# Fitting a minibinder to a Thioalkalivibrio sulfurtransferase

This site on a rhodanese-related sulfurtransferase from Thioalkalivibrio posed a problem of mixed chemistry. Aromatic rings and prolines lay among charged side chains and exposed backbone, so a binder had to cover greasy surface without stranding polar groups away from water.

Target sequence: MNPPILLLWCLLALTVATADADDDYRAPESIADTTRIDADDAWRLFREGVPFVDVRLAADYRAGRIPGAINLTIMRDADDPRNRFTREALLEVAGGRDRPVVLYCNEFDCWRTEAAIRRALEWGFDDLHYFPGGYPEWSRRNYPFE

Starting 80-residue minibinder: MSEEEAARRLYEEAARRLREVTDRQERARAIAALIAERFRNGGDSPELEAAREYLRRRFPNFRSEDPEELGLLIVYRFGR

Predicted complex (target, then binder):
């Protein structure tokens, strides 16, 4: 008589994934009406003086960033008090809707870059550089950071 | 004079010479170019070496000796 198959499968206890809403996100390979760039392209634009906008949370920006980048944190709800990514703020950084600007976040699993790009397109910006590899890709190329 | 003060003076001198340039991106590039010229031509000046030391400390992965890159970093540090 035997024991049951008491399986070792006890469990999946819940691994509660408080941040796993981002686990399924993957940045698109390209976004229409924008220029997708990698870190080497970003370095060229950096040397040309093109402004960079960091759309991450302020804590990420304080921990490390591309030099000279301006932090305009984007929140999913534009009415969130922590949302700093507004049409007026982006206009001030870029100097006009027809001027080049780079938008970046952490990496390909960060939803914020695509969200910022799509808002900027709705606001009529027409020279957007979409940098989905973001700060980690920049850092892996040993480009300067602060 | 501190290392930060040496780097700041390079920015302020170049910015003063370019006060009449009003486009922000054009002015930033022109300031960076003037500072790059100082690094390119200034040899072992104590002021320039202090500024290099400041940049190495402020941007810890930065290993460039390229005058154009040094000028850009000074503009990004002090011109915001």

Every complex here was modeled, and every binding outcome was predicted from those models rather than measured. Each design was built on, and compared with, the best so far, called the working design. Substitutions always refer to the binder.

## Helices 2 and 4 and the loop after helix 3

The first design combined Q25->I in helix 2 with E69->Q and L72->T in helix 4. Q25 had rested on target P51, E69 on target W43 and R47, with a salt bridge to the latter, and L72 on R47. Predicted affinity fell. No reliable pose emerged, and the three effects could not be separated.

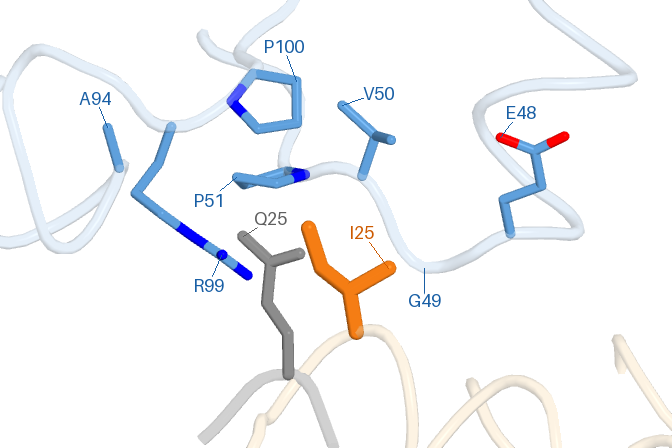
Q25->I near target P51, R99 and P100, with the old side chain gray, the new one orange and target residues blue. Dashes in these pictures mark polar contacts in a single prediction; the description keeps to bonds found in a majority of the models.

N61->L changed a loop residue lying against target F145. The calculation strongly disfavored it and could not place the binder with confidence. Leucine is similar in size, so asparagine's polar amide or its backbone preferences may have mattered.

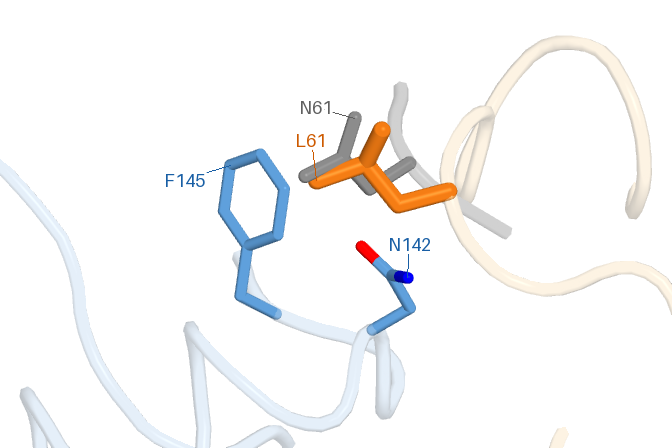
N61->L beside target N142 and F145.

Next came F59->R in that loop, Y76->N in helix 4 and R80->Y at the C-terminus. F59 had touched target P67 and E146, Y76 had covered target F46, P67 and G68, and R80 had paired with E146. Much weaker binding was predicted, with no dependable pose. Removing two packed rings was a plausible cause, though neither loss was isolated.

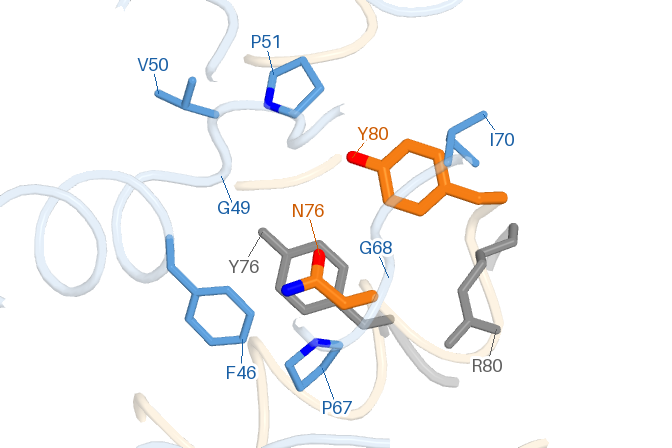
Y76->N and R80->Y near target F46, P51, P67 and I70.

Y76->R alone replaced the ring over target F46, P67 and G68. Predicted affinity rose sharply, and this became the working design. The arginine lay along target F46, G49 and P67 and hydrogen-bonded to the backbone of F46 and V50. Its long stem probably preserved packing while its guanidinium satisfied exposed carbonyls. Elsewhere, binder Q25 gained target P100 and binder F62 gained W43, while binder D66 and R80 lost their salt bridges.

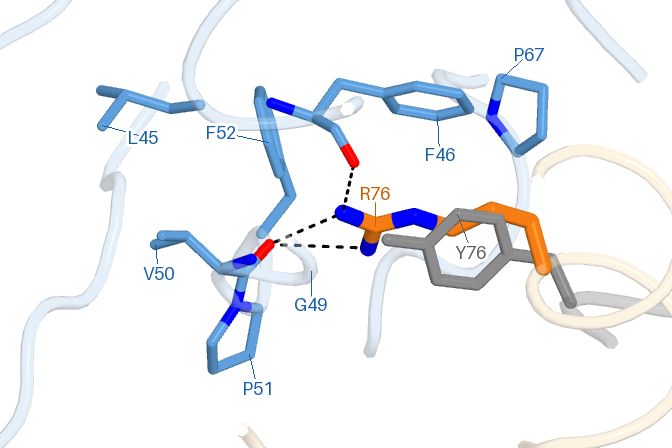
Y76->R among target F46, G49, V50 and P67.

R58->A in helix 3 came with F59->Y and F62->L in the loop. R58 had bridged to target E146 near the like-charged R65, F59 now touched target P67, P144 and F145, and F62 sat against target W43, Y143 and P144. The set was predicted to destabilize the complex greatly. Y59 kept its packing and hydrogen-bonded to E146, but A58 only grazed F145 and L62 had no lasting contact, suggesting that the cost arose at 58 or 62.

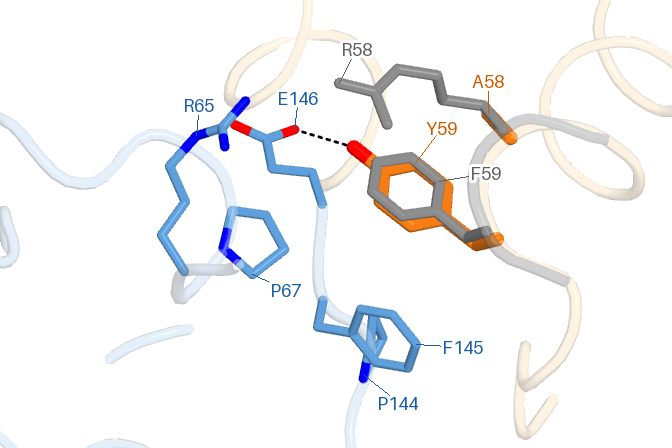
F59->Y and R58->A near target R65, P67, F145 and E146.

## Around target W43 and R47

E69->W replaced the helix 4 glutamate paired with target R47. This design was predicted to bind far more weakly. Tryptophan touched both W43 and R47 but gave up the salt bridge, and its rigid bulk may have suited the space poorly.

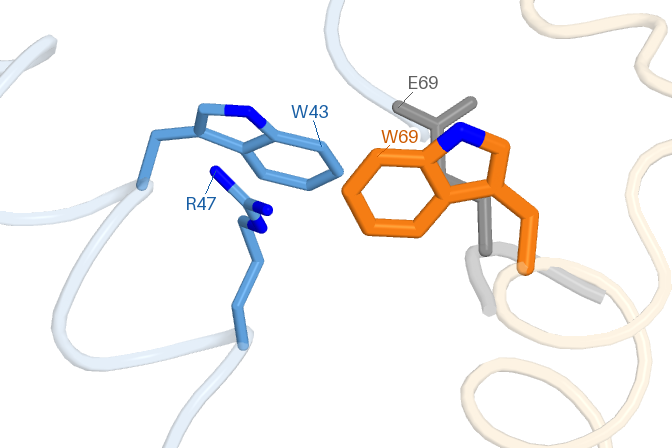
E69->W beside target W43 and R47.

E65->K reversed the charge of a loop residue with no persistent target contact. Predicted affinity dropped steeply. Lysine found no partner either, so the contacts did not explain the result.

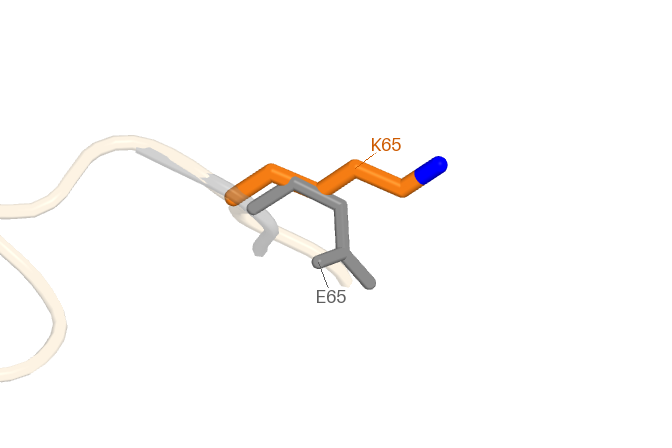
E65->K, with no target residue close enough to draw.

F62->N exchanged the ring against target W43, Y143 and P144 for a small amide. It was heavily disfavored by the calculation. Asparagine merely brushed P144, and binder F59 lost target F145, so the ring probably both filled this patch and positioned the loop.

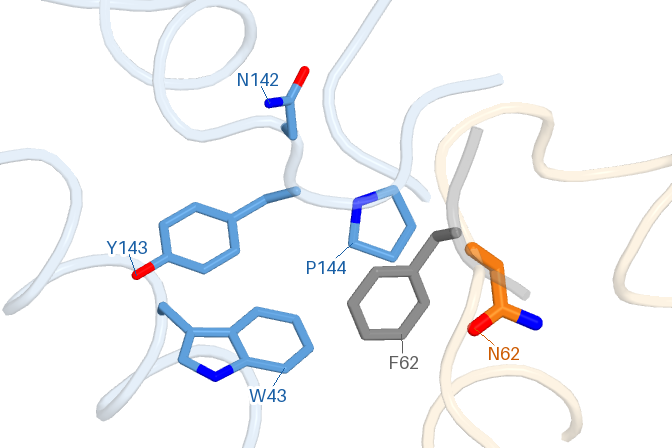
F62->N near target W43, Y143 and P144.

## Helix 4, the C-terminus and helix 2

Another design joined L73->W, R76->F and R80->I. L73 had touched target P144, R76 had bonded to the backbone of target F46 and V50, and R80 had skimmed the target around G68 and I70. Predicted binding was much weaker, and the pose was uncertain. Phenylalanine cannot donate arginine's hydrogen bonds, although crowding at 73 could also have contributed.

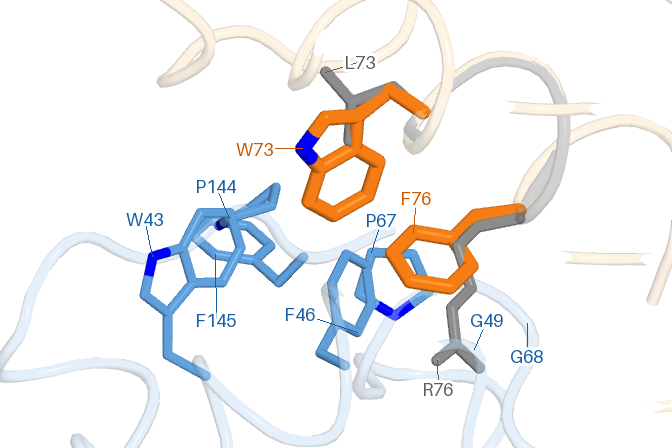
R76->F and L73->W laid onto the earlier pose, near target W43, F46, P67 and P144.

N41->R altered a helix 2 position without a steady target partner. Predicted affinity was essentially unchanged, and the substitution was not kept. Arginine likewise stayed out of the interface, which probably explained the indifference.

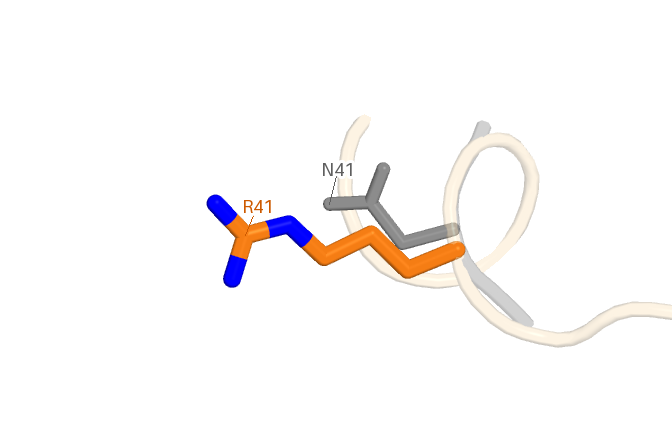
N41->R, with no target residue within drawing range.

R24->A in helix 2 was combined with N61->H and L73->M. R24 had hydrogen-bonded to the backbone of target E92, N61 to that of target Y143 while touching F145, and L73 had rested on target P144. The calculation disfavored this design by a wide margin. The binder adopted a different pose, with H61 on target I70, M73 on target F46, P67 and G68, and A24 scarcely reaching R47. Losing the backbone bonds may have released the original arrangement.

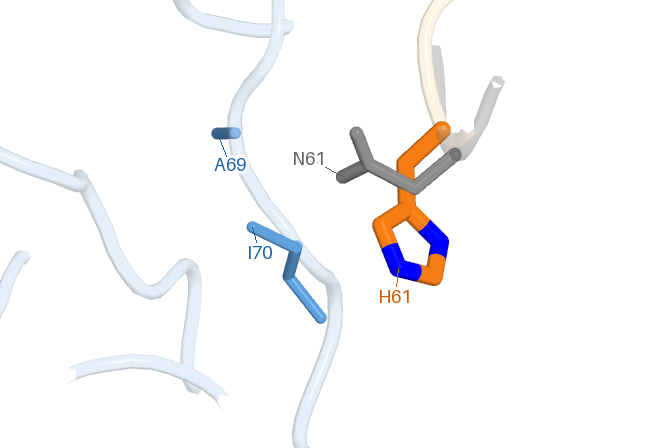
N61->H near target A69 and I70, with the old binder laid onto the new pose.

## The face toward target W43 and F46

A50->R in helix 3 accompanied E69->I and L72->V. A50 had made no regular target contact, while E69 and L72 had both leaned on target R47, E69 with a salt bridge. The combination was predicted to bind more tightly and became the working design. I69 settled on target W43, V72 met F46 and R47, and R50 remained unengaged. Compact branched side chains may have suited this aromatic face, though no substitution could be credited alone. The salt bridge was dispensable in this setting.

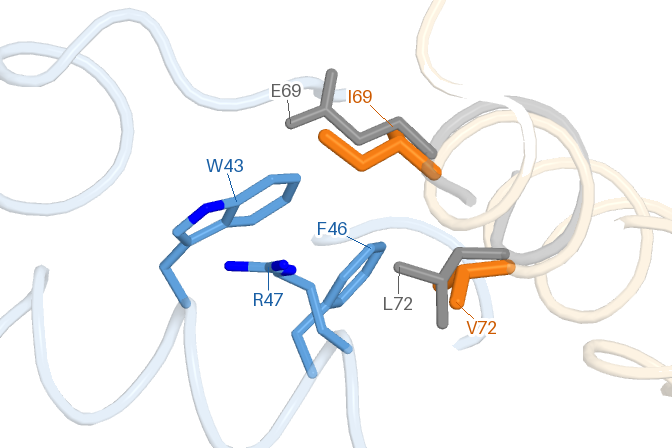
L72->V and E69->I beside target W43, F46 and R47.

F62->G removed the side chain contacting target W43, Y143 and P144. A large fall in predicted affinity followed. Glycine hardly reached P144, and binder F59 again lost target F145. Binder P60, N61 and R63 picked up contacts, but these apparently could not replace the ring.

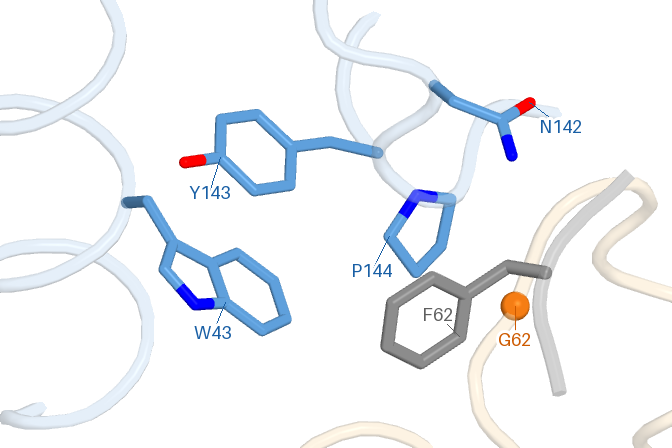
F62->G near target W43, Y143 and P144.

## The target loops around V50, P67 and P144

D23->G, N61->R and R76->E changed three polar contacts: D23's salt bridge to target R99, N61's bond to the target Y143 backbone, and R76's bonds to the target F46 and V50 backbone. Severe destabilization was predicted, without a trustworthy pose. Glutamate cannot donate hydrogen bonds to carbonyls, which was one possible cause among several.

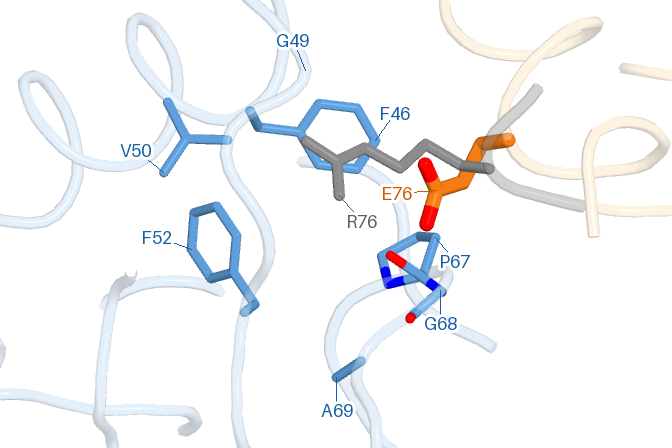
R76->E near target F46, G49, V50 and P67.

F62->W, R76->M and R77->E were tried together. F62 had occupied the target W43 and P144 patch, R76 had held the target backbone, and R77 had lightly touched target E146. This design was predicted to bind much more weakly, and its placement was unresolved. Methionine resembles arginine's stem but lacks its polar tip, though the larger ring or the acid near E146 might also have hurt.

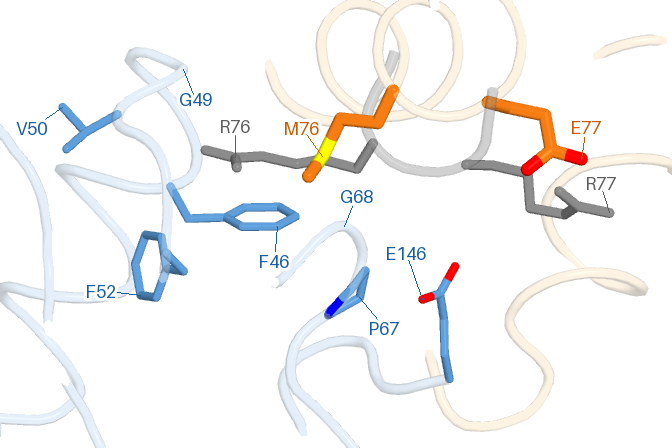
R76->M and R77->E near target F46, V50, P67 and E146.

N61->W, F62->M and R76->V replaced the loop pair along target Y143 to F145 and the arginine at target F46 and V50. The calculation strongly disfavored the trio and gave no convincing pose. Valine is short and nonpolar, so lost hydrogen bonding plausibly added to disturbed loop packing.

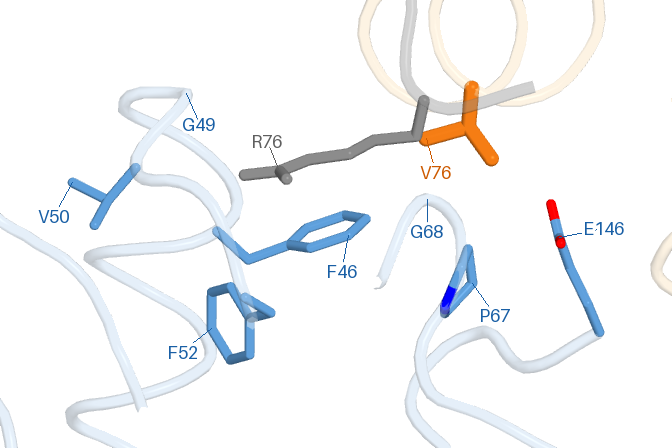
R76->V among target F46, G49, V50 and P67.

R80->W changed the terminal residue, which had only grazed target I70. Predicted binding stayed about level, so the working design kept arginine. Tryptophan reached target P51, but contact from a presumably mobile chain end may have been worth little.

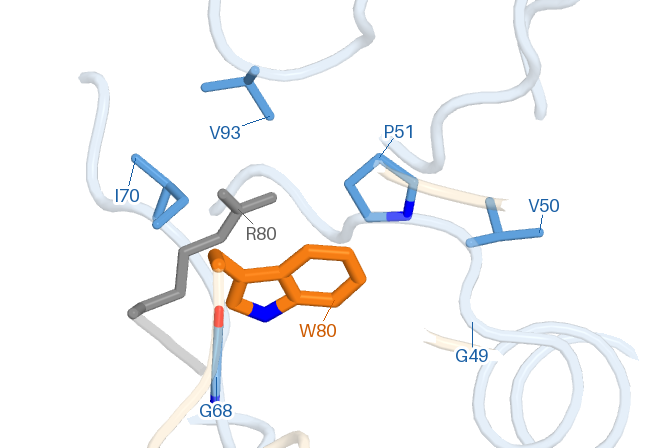
R80->W near target P51, G68 and I70.

F62->N was then repeated in the current working design, where the ring still met target W43, Y143 and P144. Predicted affinity fell. Asparagine retained only P144, binder F59 lost target F145, and binder R24 lost a salt bridge to target E92. Again, the ring appeared to support contacts beyond its own.

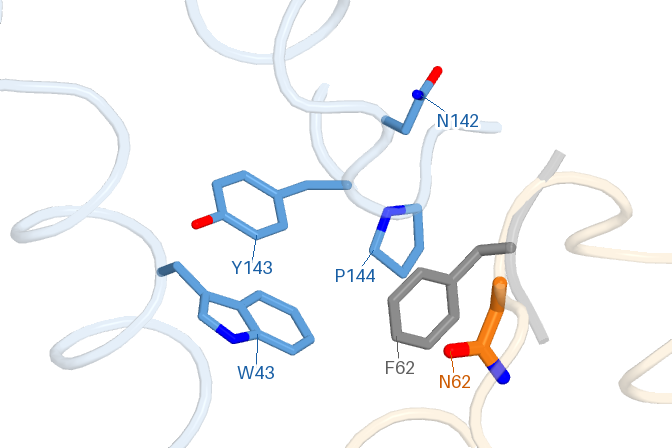
F62->N beside target W43, N142, Y143 and P144.

## The whole interface

The best design overall carried A50->R, E69->I, L72->V and Y76->R. It had a confidently modeled interface and was predicted to bind far more tightly than the start.

Final sequence: MSEEEAARRLYEEAARRLREVTDRQERARAIAALIAERFRNGGDSPELERAREYLRRRFPNFRSEDPEILGVLIVRRFGR

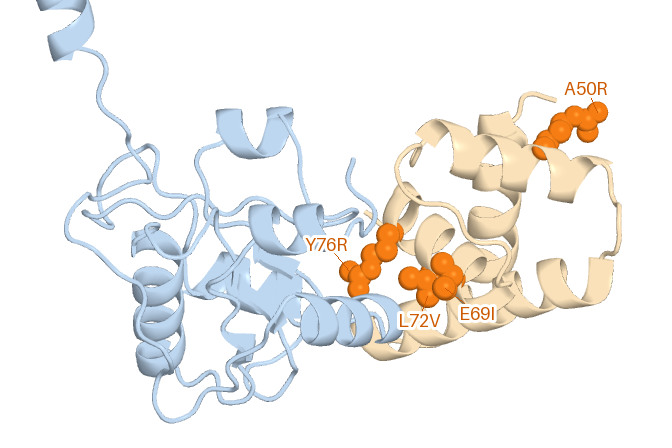
The final complex, with the target pale blue, the binder pale orange and side chains that differ from the start as orange spheres.

The predictions most clearly favored arginine at binder position 76, packing beside target P67 and donating hydrogen bonds to the F46 and V50 backbone. They also favored phenylalanine at 62 against target W43, Y143 and P144, and asparagine at 61 beside Y143 and F145. Compact hydrophobic residues at 69 and 72 were favored as part of a combined change. Binder F59 and L73 completed the modeled packing, with D23, R24 and R58 supplying salt bridges, though none was tested alone.

The calculations argued against shrinking residue 62, leucine at 61, tryptophan at 69 and lysine at 65, and against every combination that removed R76. Positions 41 and 80 were indifferent to the single substitutions tried. Overall, the predictions favored closely fitted hydrophobic side chains over the target's rings and hydrogen-bond partners for its exposed backbone.